What a Gelsolin-Like Domain Asks of a Small Binder

The target is a gelsolin-like domain-containing protein from the blood fluke Schistosoma curassoni; gelsolin-like domains are best known from proteins that bind and remodel actin. Structures and the direction of every binding change below are computed, and no measurement has confirmed them.

Target sequence: MFHLSVEESGLQEEAWCSVLNTHCPRLFVWRVEKFKIRPVNENDYGHFFNGDSYIVLNIYSKGRGLGYDVHSWVGSKSTPEEYTTAVYKTVELDAVLDNQAVQHREVEQYESCLFKSYFSCFR

The site centers on a target helix running from Pro80 to Asp94. Beside it lie a strand from Val102 to Val107, the loop at Asn99 to Ala101, and a patch formed by Leu4, Val6 and Phe35. It mixes greasy side chains with charged ones, notably Glu81, Asp94 and Arg105.

The binder is a 66-residue minibinder: a long first loop, then helix 1 (including positions 24 to 41) and helix 2 (including 50 to 65). All swaps are in the binder, and each candidate is compared with the running best, which at first is the starting design.

Starting binder: QKYKYPKISRNRNGDDSGSDSSGSGSRRKNLIAYIDFFKEELRDPDLSPEQREHLEMMLERLQALL

Folding the sequences together gives this model.
């Protein structure tokens, strides 16, 4: 399917299945690997390598439902395929979440206070 | 150099594409900025055929969201 929509490509992304099955506050971190994404082990949360790009999703309680903050994080030595994939995947995830997310861009050493607040030991 | 995002040296720091409120105008503004960013990356003569194919695919999908 060369002309899949962003929404259709998102429904094919296995990583988003875990997100769609989550109905409570939760933090997700994925690392970009070429043009794909892989979950980061929870033991490594807060450790971001300058040669990589990442997607971070924070699900929080918002009234009687859930709110979503989705961030791309770009290391200073991240490659074009990595940081473009990170951006695309944040848009894809928002589309899968029915455009309910707020999209954020984070850059190494210039991260937002919100982003840093997710991690007890940020590196 | 403080950061390398986007890759090209021409920065748009005055138009922070970082997130803000969840409004649809902000989402569309981000999308337009992302599309421009992908177009600039596709001008890189050193892209491999695989890299070009993937970037073009992503760009086409993003453009369809406008």
């Amino acid at each position: 399917m060369f002309h899949l929509s962003v929404e259709e490509s998102g429904l094919q992304e296995e990583a988003w299945c875990s997100v769609l099955n989550t109905h409570c506050p939760r933090l997700f971190v994925w690392r970009v690997e070429k043009f794909k994404i892989r979950p980061v082990n929870e033991n490594d949360y807060g450790h971001f390598f300058n040669g990589d790009s990442y997607i971070v999703l924070n699900i929080y309680s918002k009234g009687r439902g859930l709110g979503y903050d989705v961030h791309s994080w770009v290391g200073s030595k991240s490659t074009p395929e990595e940081y473009t994939t990170a951006v695309y995947k944040t848009v894809e995830l928002d589309a899968v979440l029915d455009n309910q997310a707020v999209q954020h861009r984070e850059v190494e050493q210039y991260e937002s206070c919100l982003f840093k607040s997710y991690f007890s030991c940020f590196r | 150099q403080k950061y390398k995002y986007p890759k090209i040296s021409r920065n748009r720091n005055g138009d922070d594409s970082g997130s803000d409120s969840s409004g649809s105008g902000s989402r569309r503004k981000n999308l337009i900025a992302y599309i421009d960013f992908f177009k600039e990356e596709l001008r890189d003569p050193d892209l491999s055929p695989e890299q070009r194919e993937h970037l073009e695919m992503m760009l086409e999908r993003l453009q369809a969201l406008l």

How does the starting design fare with p.Asp20Val + p.Gln51Arg + p.Glu60Asn + p.Arg61Glu, one swap in the loop and three in helix 2?
Prediction: the set is computed to be strongly unfavorable, and the running best stays. Arg61 had hydrogen-bonded to target Tyr88 and the backbone of target Leu4, and Gln51 to target Glu81; Asp20 and Glu60 made only light contacts. The new model places none of the four replacements reliably. Reversing the charge at 61 probably contributes, but the swaps are not separated.

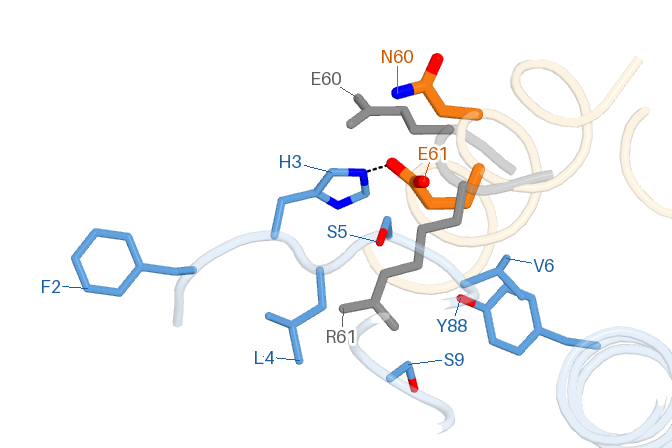
Close-up of p.Arg61Glu and p.Glu60Asn, with the old side chains gray, the new ones orange and target residues Leu4, Val6 and Tyr88 among those in blue. These views use one predicted model apiece and draw its polar contacts as dashes; only those that persist from model to model count as bonds in the text.

What follows from p.Ser19Thr + p.Tyr34Arg + p.Glu50Phe, in the loop, helix 1 and helix 2?
Prediction: this candidate is predicted to be very harmful and is set aside. Tyr34 had rested against target Val87, Val91 and Arg105, and Glu50 against target Phe35, while Ser19 had no steady contact. Confidence in the placement is lost here too. One likely factor is that Arg34 brings positive charge toward target Arg105.

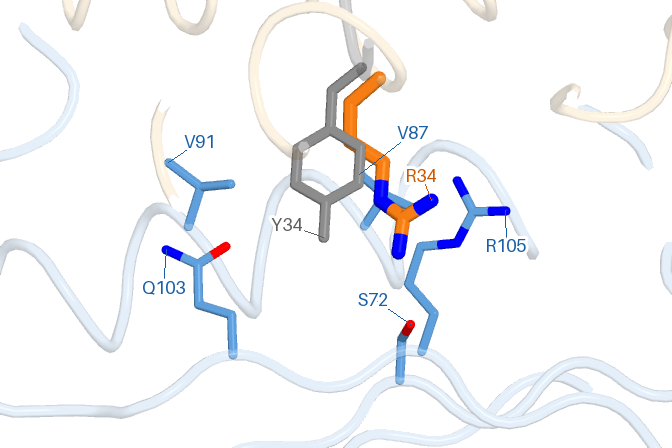
Close-up of p.Tyr34Arg laid onto the earlier design's pose, with target Val87, Val91 and Arg105 among the residues drawn.

Next come three helix 2 swaps, p.Gln51Ser + p.Met58Tyr + p.Glu60Arg. Do they help?
Prediction: together they are computed to be favorable, and all three are carried forward. Met58 had touched target Thr84 and Tyr88; Tyr58 keeps Tyr88 and adds a hydrogen bond to target Thr85. Ser51 gives up the bond to target Glu81, Arg60 finds no steady partner, and Tyr3 loses target Val107. The gain plausibly comes from Tyr58, which is both aromatic and polar.

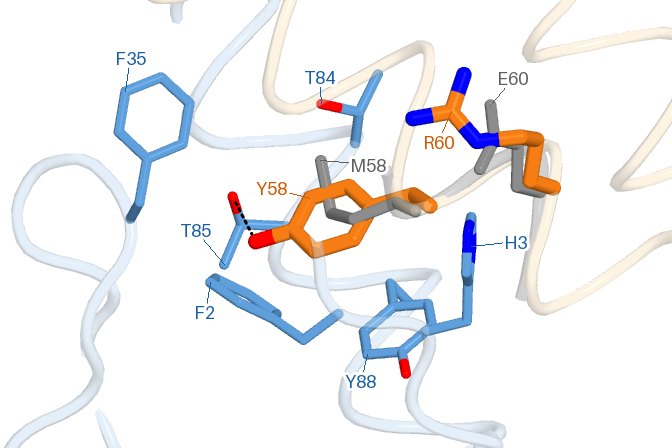
Close-up of p.Met58Tyr and p.Glu60Arg, with target Phe35, Thr84, Thr85 and Tyr88 among the residues drawn.

Can the running best take p.Gly18Met + p.Ser24Met + p.Glu50Thr + p.Leu65Trp?
Prediction: the combination is predicted to be harmful, so it is dropped. Trp65 keeps target Val6 and adds Val91, Ala95 and Asn99, yet Arg27 loses its salt bridge to target Asp94 and its bonds to the backbone of Asn99 and Ala101. Thr50 touches target Phe35 only lightly, and positions 18 and 24 contact nothing steadily. Losing the Arg27 network probably outweighs the added aromatic surface.

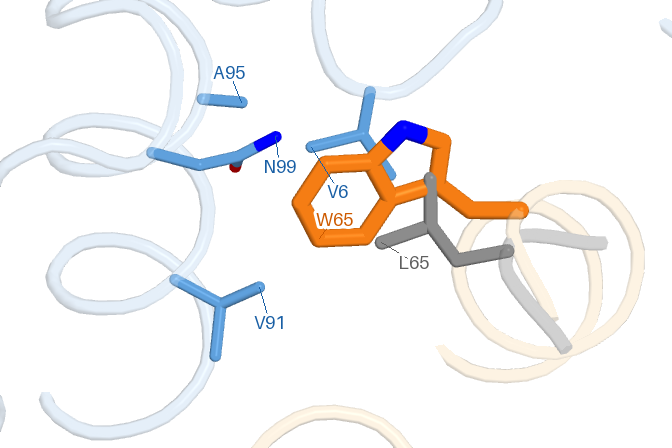
Close-up of p.Leu65Trp, with target Val6, Val91, Ala95 and Asn99 drawn.

Two loop swaps follow, p.Tyr3Asp + p.Asp20Gln. Does the interface notice?
Prediction: the pair is predicted to be harmless, with no clear change, and the running best stands. Tyr3 had only a light contact with target Lys77, which Asp3 gives up; position 20 has no steady contact either way. With so little at stake, a neutral result is unsurprising.

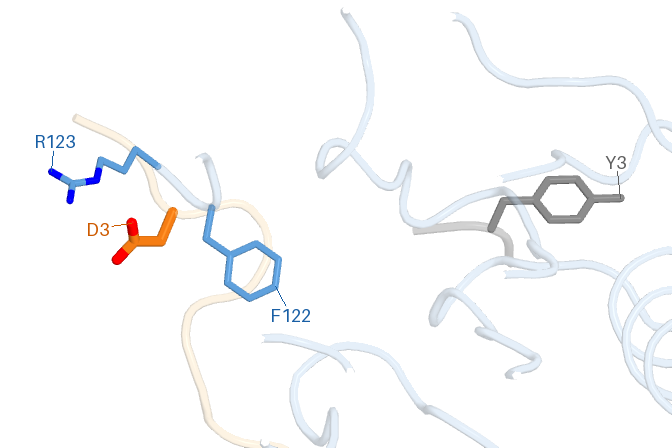
Close-up of p.Tyr3Asp, the old binder laid onto the new pose, with target Phe122 and Arg123 drawn.

What does p.Pro6Lys + p.Phe38His + p.Leu55Ile do across the loop and both helices?
Prediction: it is computed to be neither favorable nor unfavorable, and is not adopted. His38 keeps target Thr84 but loses Val87, while Ile55 holds Thr84 as Leu55 did. Lys6 swings from target Tyr83 to light contacts near Tyr118. Arg10 now meets target Tyr118 and Arg12 pairs with target Asp69, but Glu50 leaves Phe35. Gains and losses appear to offset.

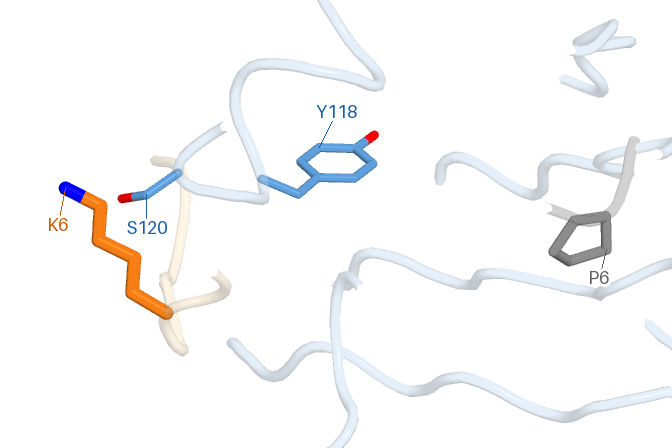
Close-up of p.Pro6Lys, the old binder laid onto the new pose, with target Tyr118 and Ser120 drawn.

Are p.Tyr5Ile + p.Ser51Ala + p.His54Met tolerated?
Prediction: yes, they are predicted to be harmless, though they bring no gain and the running best remains. Ile5 moves from a light touch on target Ser76 to Arg105, Ala51 sits against target Glu81, and Met54 covers target Phe35 as His54 did. The site seems able to accept these modest changes in size and polarity.

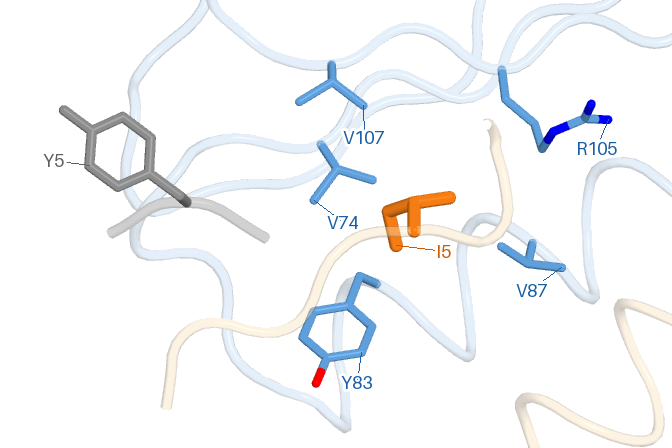
Close-up of p.Tyr5Ile, the old binder laid onto the new pose, with target Val74, Tyr83, Val87, Arg105 and Val107 drawn.

Consider p.Asp20Ser + p.Leu55Glu + p.Leu65Ala. Is the trade worthwhile?
Prediction: this candidate is computed to be unfavorable and goes no further. Glu55 gains a hydrogen bond to target Thr84, but Ala65 has only a faint hold on target Val6, and Arg27 again loses Asp94, Asn99 and Ala101. New contacts from Phe37, Phe38 and Arg61 do not make up the difference. The lost charge pairing is a plausible cause; Ser20 has no steady contact.

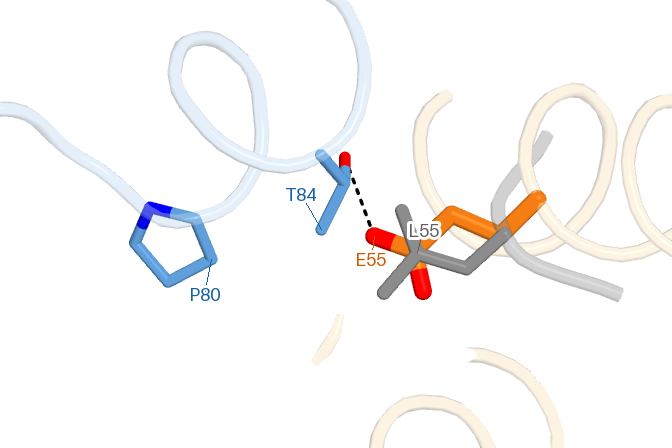
Close-up of p.Leu55Glu, with target Pro80 and Thr84 drawn.

How do p.Ile8Pro + p.Arg10Asn + p.Arg27Lys + p.Phe37Trp change the running best?
Prediction: the four are predicted to be helpful and are all carried forward. Trp37 keeps target Tyr83 and Thr84 and adds Val87. Lys27 retains the salt bridge to target Asp94 and the bonds to the backbone of Asn99 and Ala101. Pro8 trades target Val107 for a light touch on Arg105, and position 10 stays free. The larger aromatic at 37 may be what helps.

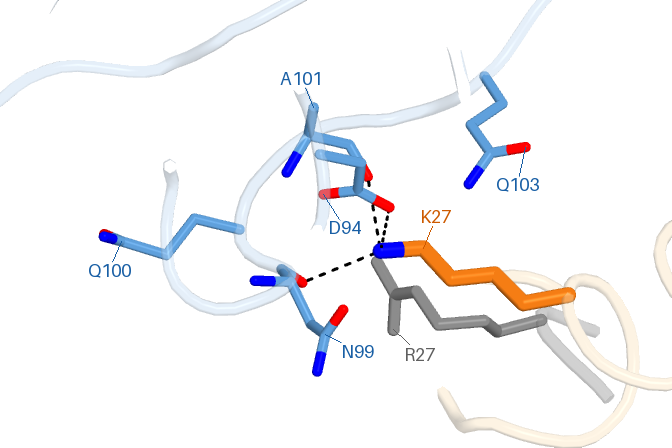
Close-up of p.Arg27Lys, with target Asp94, Asn99, Gln100, Ala101 and Gln103 drawn.

What happens with p.Tyr5Val + p.Glu41Trp, in the loop and at helix 1?
Prediction: the pair is computed to be unfavorable and is rejected. Tyr5 had bonded to target Ser72 and covered Val74, Val87 and Val107; Val5 reaches nothing steadily. Trp41 loses Glu41's hydrogen bond to target Tyr83 but keeps touching it and adds Pro80. The uncompensated loss at 5 may matter, though the two swaps are not separated.

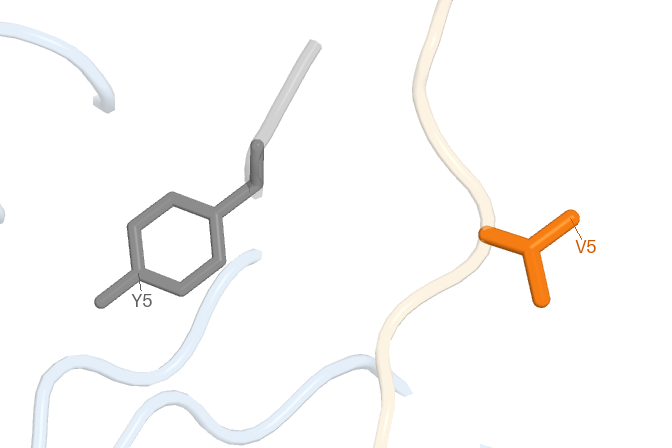
Close-up of p.Tyr5Val, the old binder laid onto the new pose, with no target residue close enough to be drawn.

Does p.Glu41Tyr + p.Glu50Ala + p.Leu65Ala suit the helices?
Prediction: it is predicted to be harmful, and the running best holds. Tyr41 drops target Tyr83 for a faint contact with Thr84, while Ala50 and Ala65 only graze target Phe35 and Val6. Phe38 also loses Val87, and Tyr58 its bond to Thr85. The small alanines likely cover too little surface.

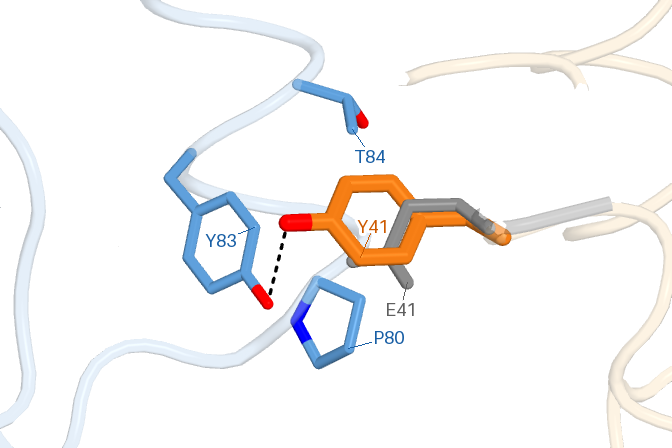
Close-up of p.Glu41Tyr, with target Pro80, Tyr83 and Thr84 drawn.

And p.Tyr5Phe + p.Lys27Glu?
Prediction: this candidate is computed to be unfavorable and is left behind. Glu27 puts negative charge near target Asp94, where Lys27 had made a salt bridge. Phe5 swaps its former neighbors for target Arg105, which Pro8 now also meets. Repulsion at 27 is the likelier cause, but the pair arrives together.

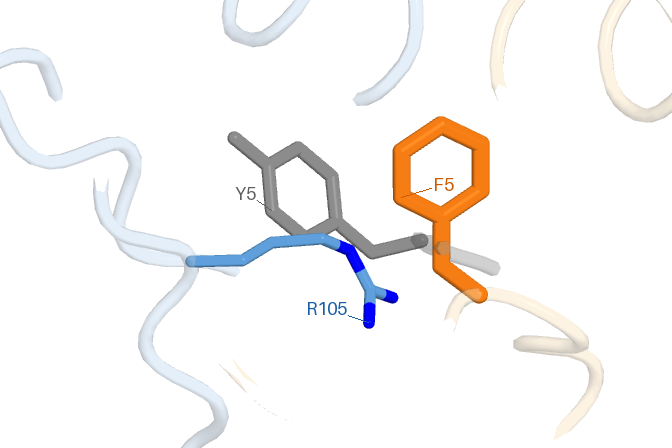
Close-up of p.Tyr5Phe, the old binder laid onto the new pose, with target Arg105 drawn.

Can the loop be rebuilt with p.Tyr5Gln + p.Pro6Leu + p.Ser9Met, alongside p.Ser51Ala in helix 2?
Prediction: the change is predicted to be harmless, no better and no worse, and is not carried forward. Gln5 loses all of Tyr5's contacts, but Leu6 and Met9 both settle on target Arg105, Leu6 adding a backbone hydrogen bond. Ala51 loses Ser51's bond to target Glu81 yet stays beside it. The new loop contacts may compensate for the old.

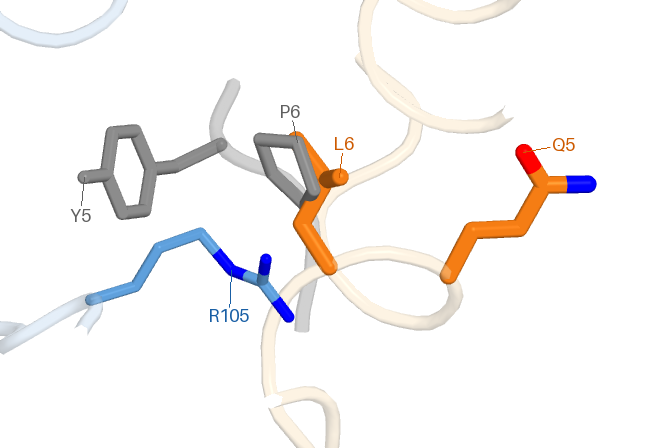
Close-up of p.Tyr5Gln and p.Pro6Leu, the old binder laid onto the new pose, with target Arg105 drawn.

Is there anything to gain from p.Asn10Glu + p.Leu62Ile?
Prediction: the two are computed to be neutral, and the running best is unchanged. Ile62 keeps target Tyr88 but leaves Val91, which Leu31 now covers; Arg61 adds a bond to target Ser9. Position 10 has no steady contact before or after. Similar greasy side chains probably serve equally well at 62.

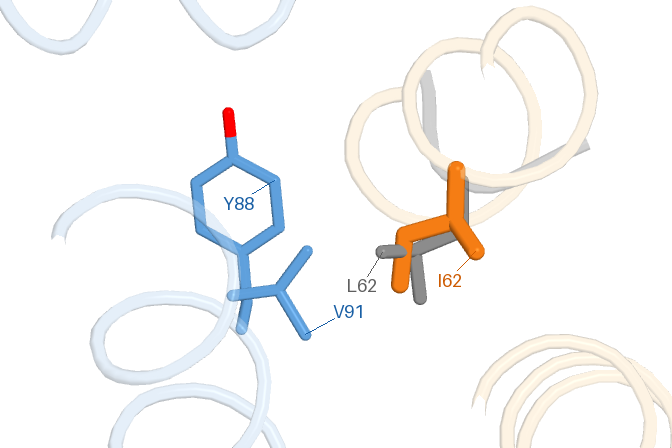
Close-up of p.Leu62Ile, with target Tyr88 and Val91 drawn.

What if two aromatics shrink, through p.Phe38Leu + p.Tyr58Thr?
Prediction: the loss is predicted to be very harmful, and neither swap is kept. Leu38 holds target Thr84 but not Val87; Thr58 holds target Tyr88 but not Thr85. Arg61 also loses its contact with Leu4 and its bond to Tyr88. New touches from Pro8 and Met57 do not compensate. Less aromatic surface is a likely reason, shared between the two positions.

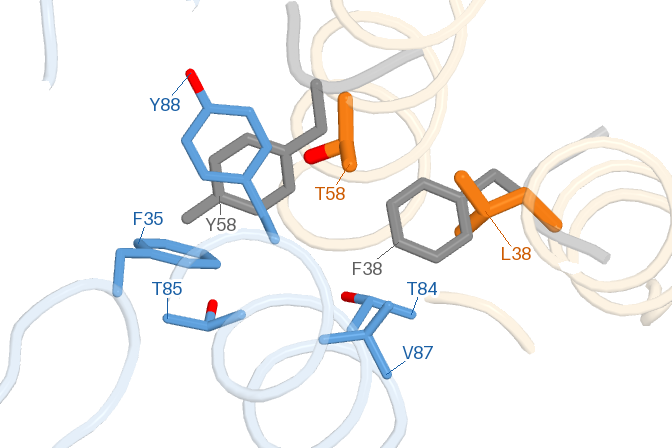
Close-up of p.Tyr58Thr and p.Phe38Leu, with target Phe35, Thr84, Thr85, Val87 and Tyr88 drawn.

How does the running best respond to p.Tyr5Thr + p.Tyr34Asp + p.Trp37Leu + p.Glu41Phe?
Prediction: this broad change is computed to be harmless overall, and is not adopted. Asp34 forms a salt bridge with target Arg105 while keeping Val87, and Phe41 spreads over target Pro80, Tyr83 and Thr84. Against that, Thr5 keeps only Val107, Leu37 only Tyr83, and Tyr58 loses its bond to Thr85. The opposite charges at 34 and 105 may help balance the losses.

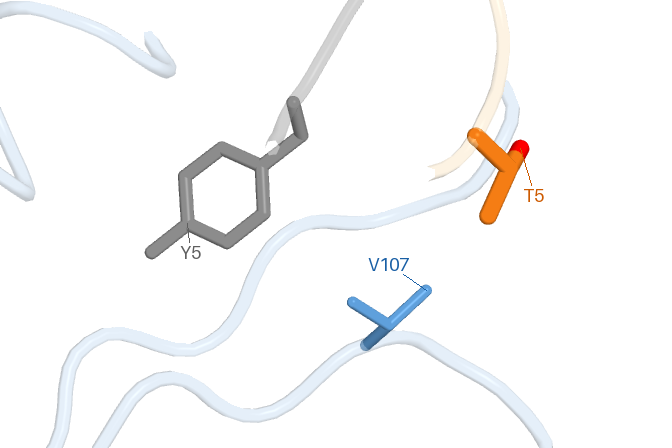
Close-up of p.Tyr5Thr, the old binder laid onto the new pose, with target Val107 drawn.

Can position 38 carry charge, as in p.Phe38Arg + p.Arg60Lys?
Prediction: the pair is predicted to be very harmful and is discarded. Phe38 had covered target Thr84 and Val87; Arg38 has no steady contact, and the whole binder takes up a different position. Position 60 touches nothing steadily in either version, so the charged side chain at 38 is the likelier problem.

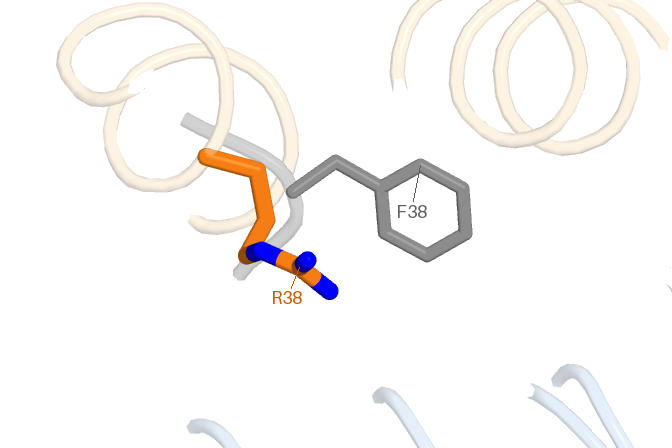
Close-up of p.Phe38Arg, the old binder laid onto the new pose, with no target residue close enough to be drawn.

Finally, what do p.Tyr5Val + p.Glu41Ile do together?
Prediction: they are computed to be favorable, and both are carried forward. Val5 now meets target Tyr83 and Arg105, with a backbone hydrogen bond to Arg105. Gln1 gains target Val74 and Tyr83, and Tyr3 gains Pro80. Ile41 makes only light contacts, and Tyr34, Phe38 and Tyr58 each lose one. The closer fit of the loop probably outweighs those losses; why Val5 settles here but not beside Trp41 is not clear from the contacts.

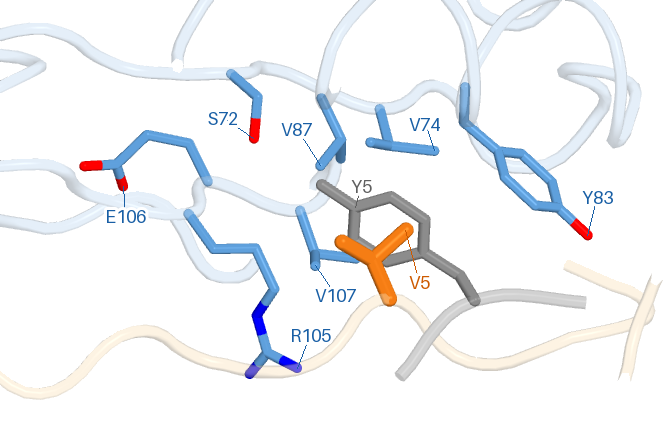
Close-up of p.Tyr5Val, with target Val74, Tyr83, Val87, Arg105 and Val107 among the residues drawn.

This last candidate is the overall best, and is predicted to be far more favorable than the starting design.

Final binder: QKYKVPKPSNNRNGDDSGSDSSGSGSKRKNLIAYIDWFKEILRDPDLSPESREHLEMYLRRLQALL

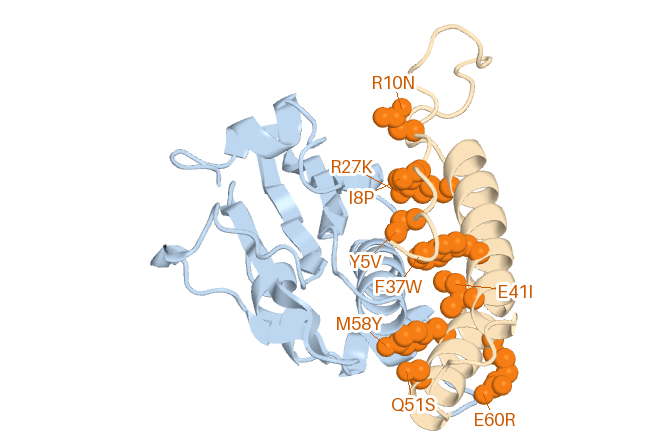
The whole final complex, with the target pale blue, the binder pale orange and the side chains that differ from the start as orange spheres.

What does this target want? The predictions favor a positive side chain at binder position 27, facing target Asp94: Arg and Lys both serve, while Glu appears in a worse candidate. They favor aromatics along the target helix, with Phe at 38, Trp at 37 and Tyr at 58. His38 and Leu37 occur in neutral mixtures, but Leu38, Arg38 and Thr58 occur only in strongly harmful ones. Arg61 is worth keeping for target Leu4 and Tyr88.

Leu65 suits target Val6, since Trp and Ala there come only with worse results, though never alone. Leu or Ile serves at 62. At 54, His and Met both cover target Phe35. Position 51 tolerates Ser or Ala, and position 34 accepts Tyr or, in one neutral mixture, Asp.

Position 5 depends on its surroundings, since Val appears in both a worse and a better candidate; what seems to count is whether the loop settles against target Tyr83 and Arg105. At 41, Ile appears in the best design and Phe in a neutral one, while Trp and Tyr accompany losses. The main things to avoid are negative charge near target Asp94, positive charge at 34 or 38, and any gain that costs the position 27 network.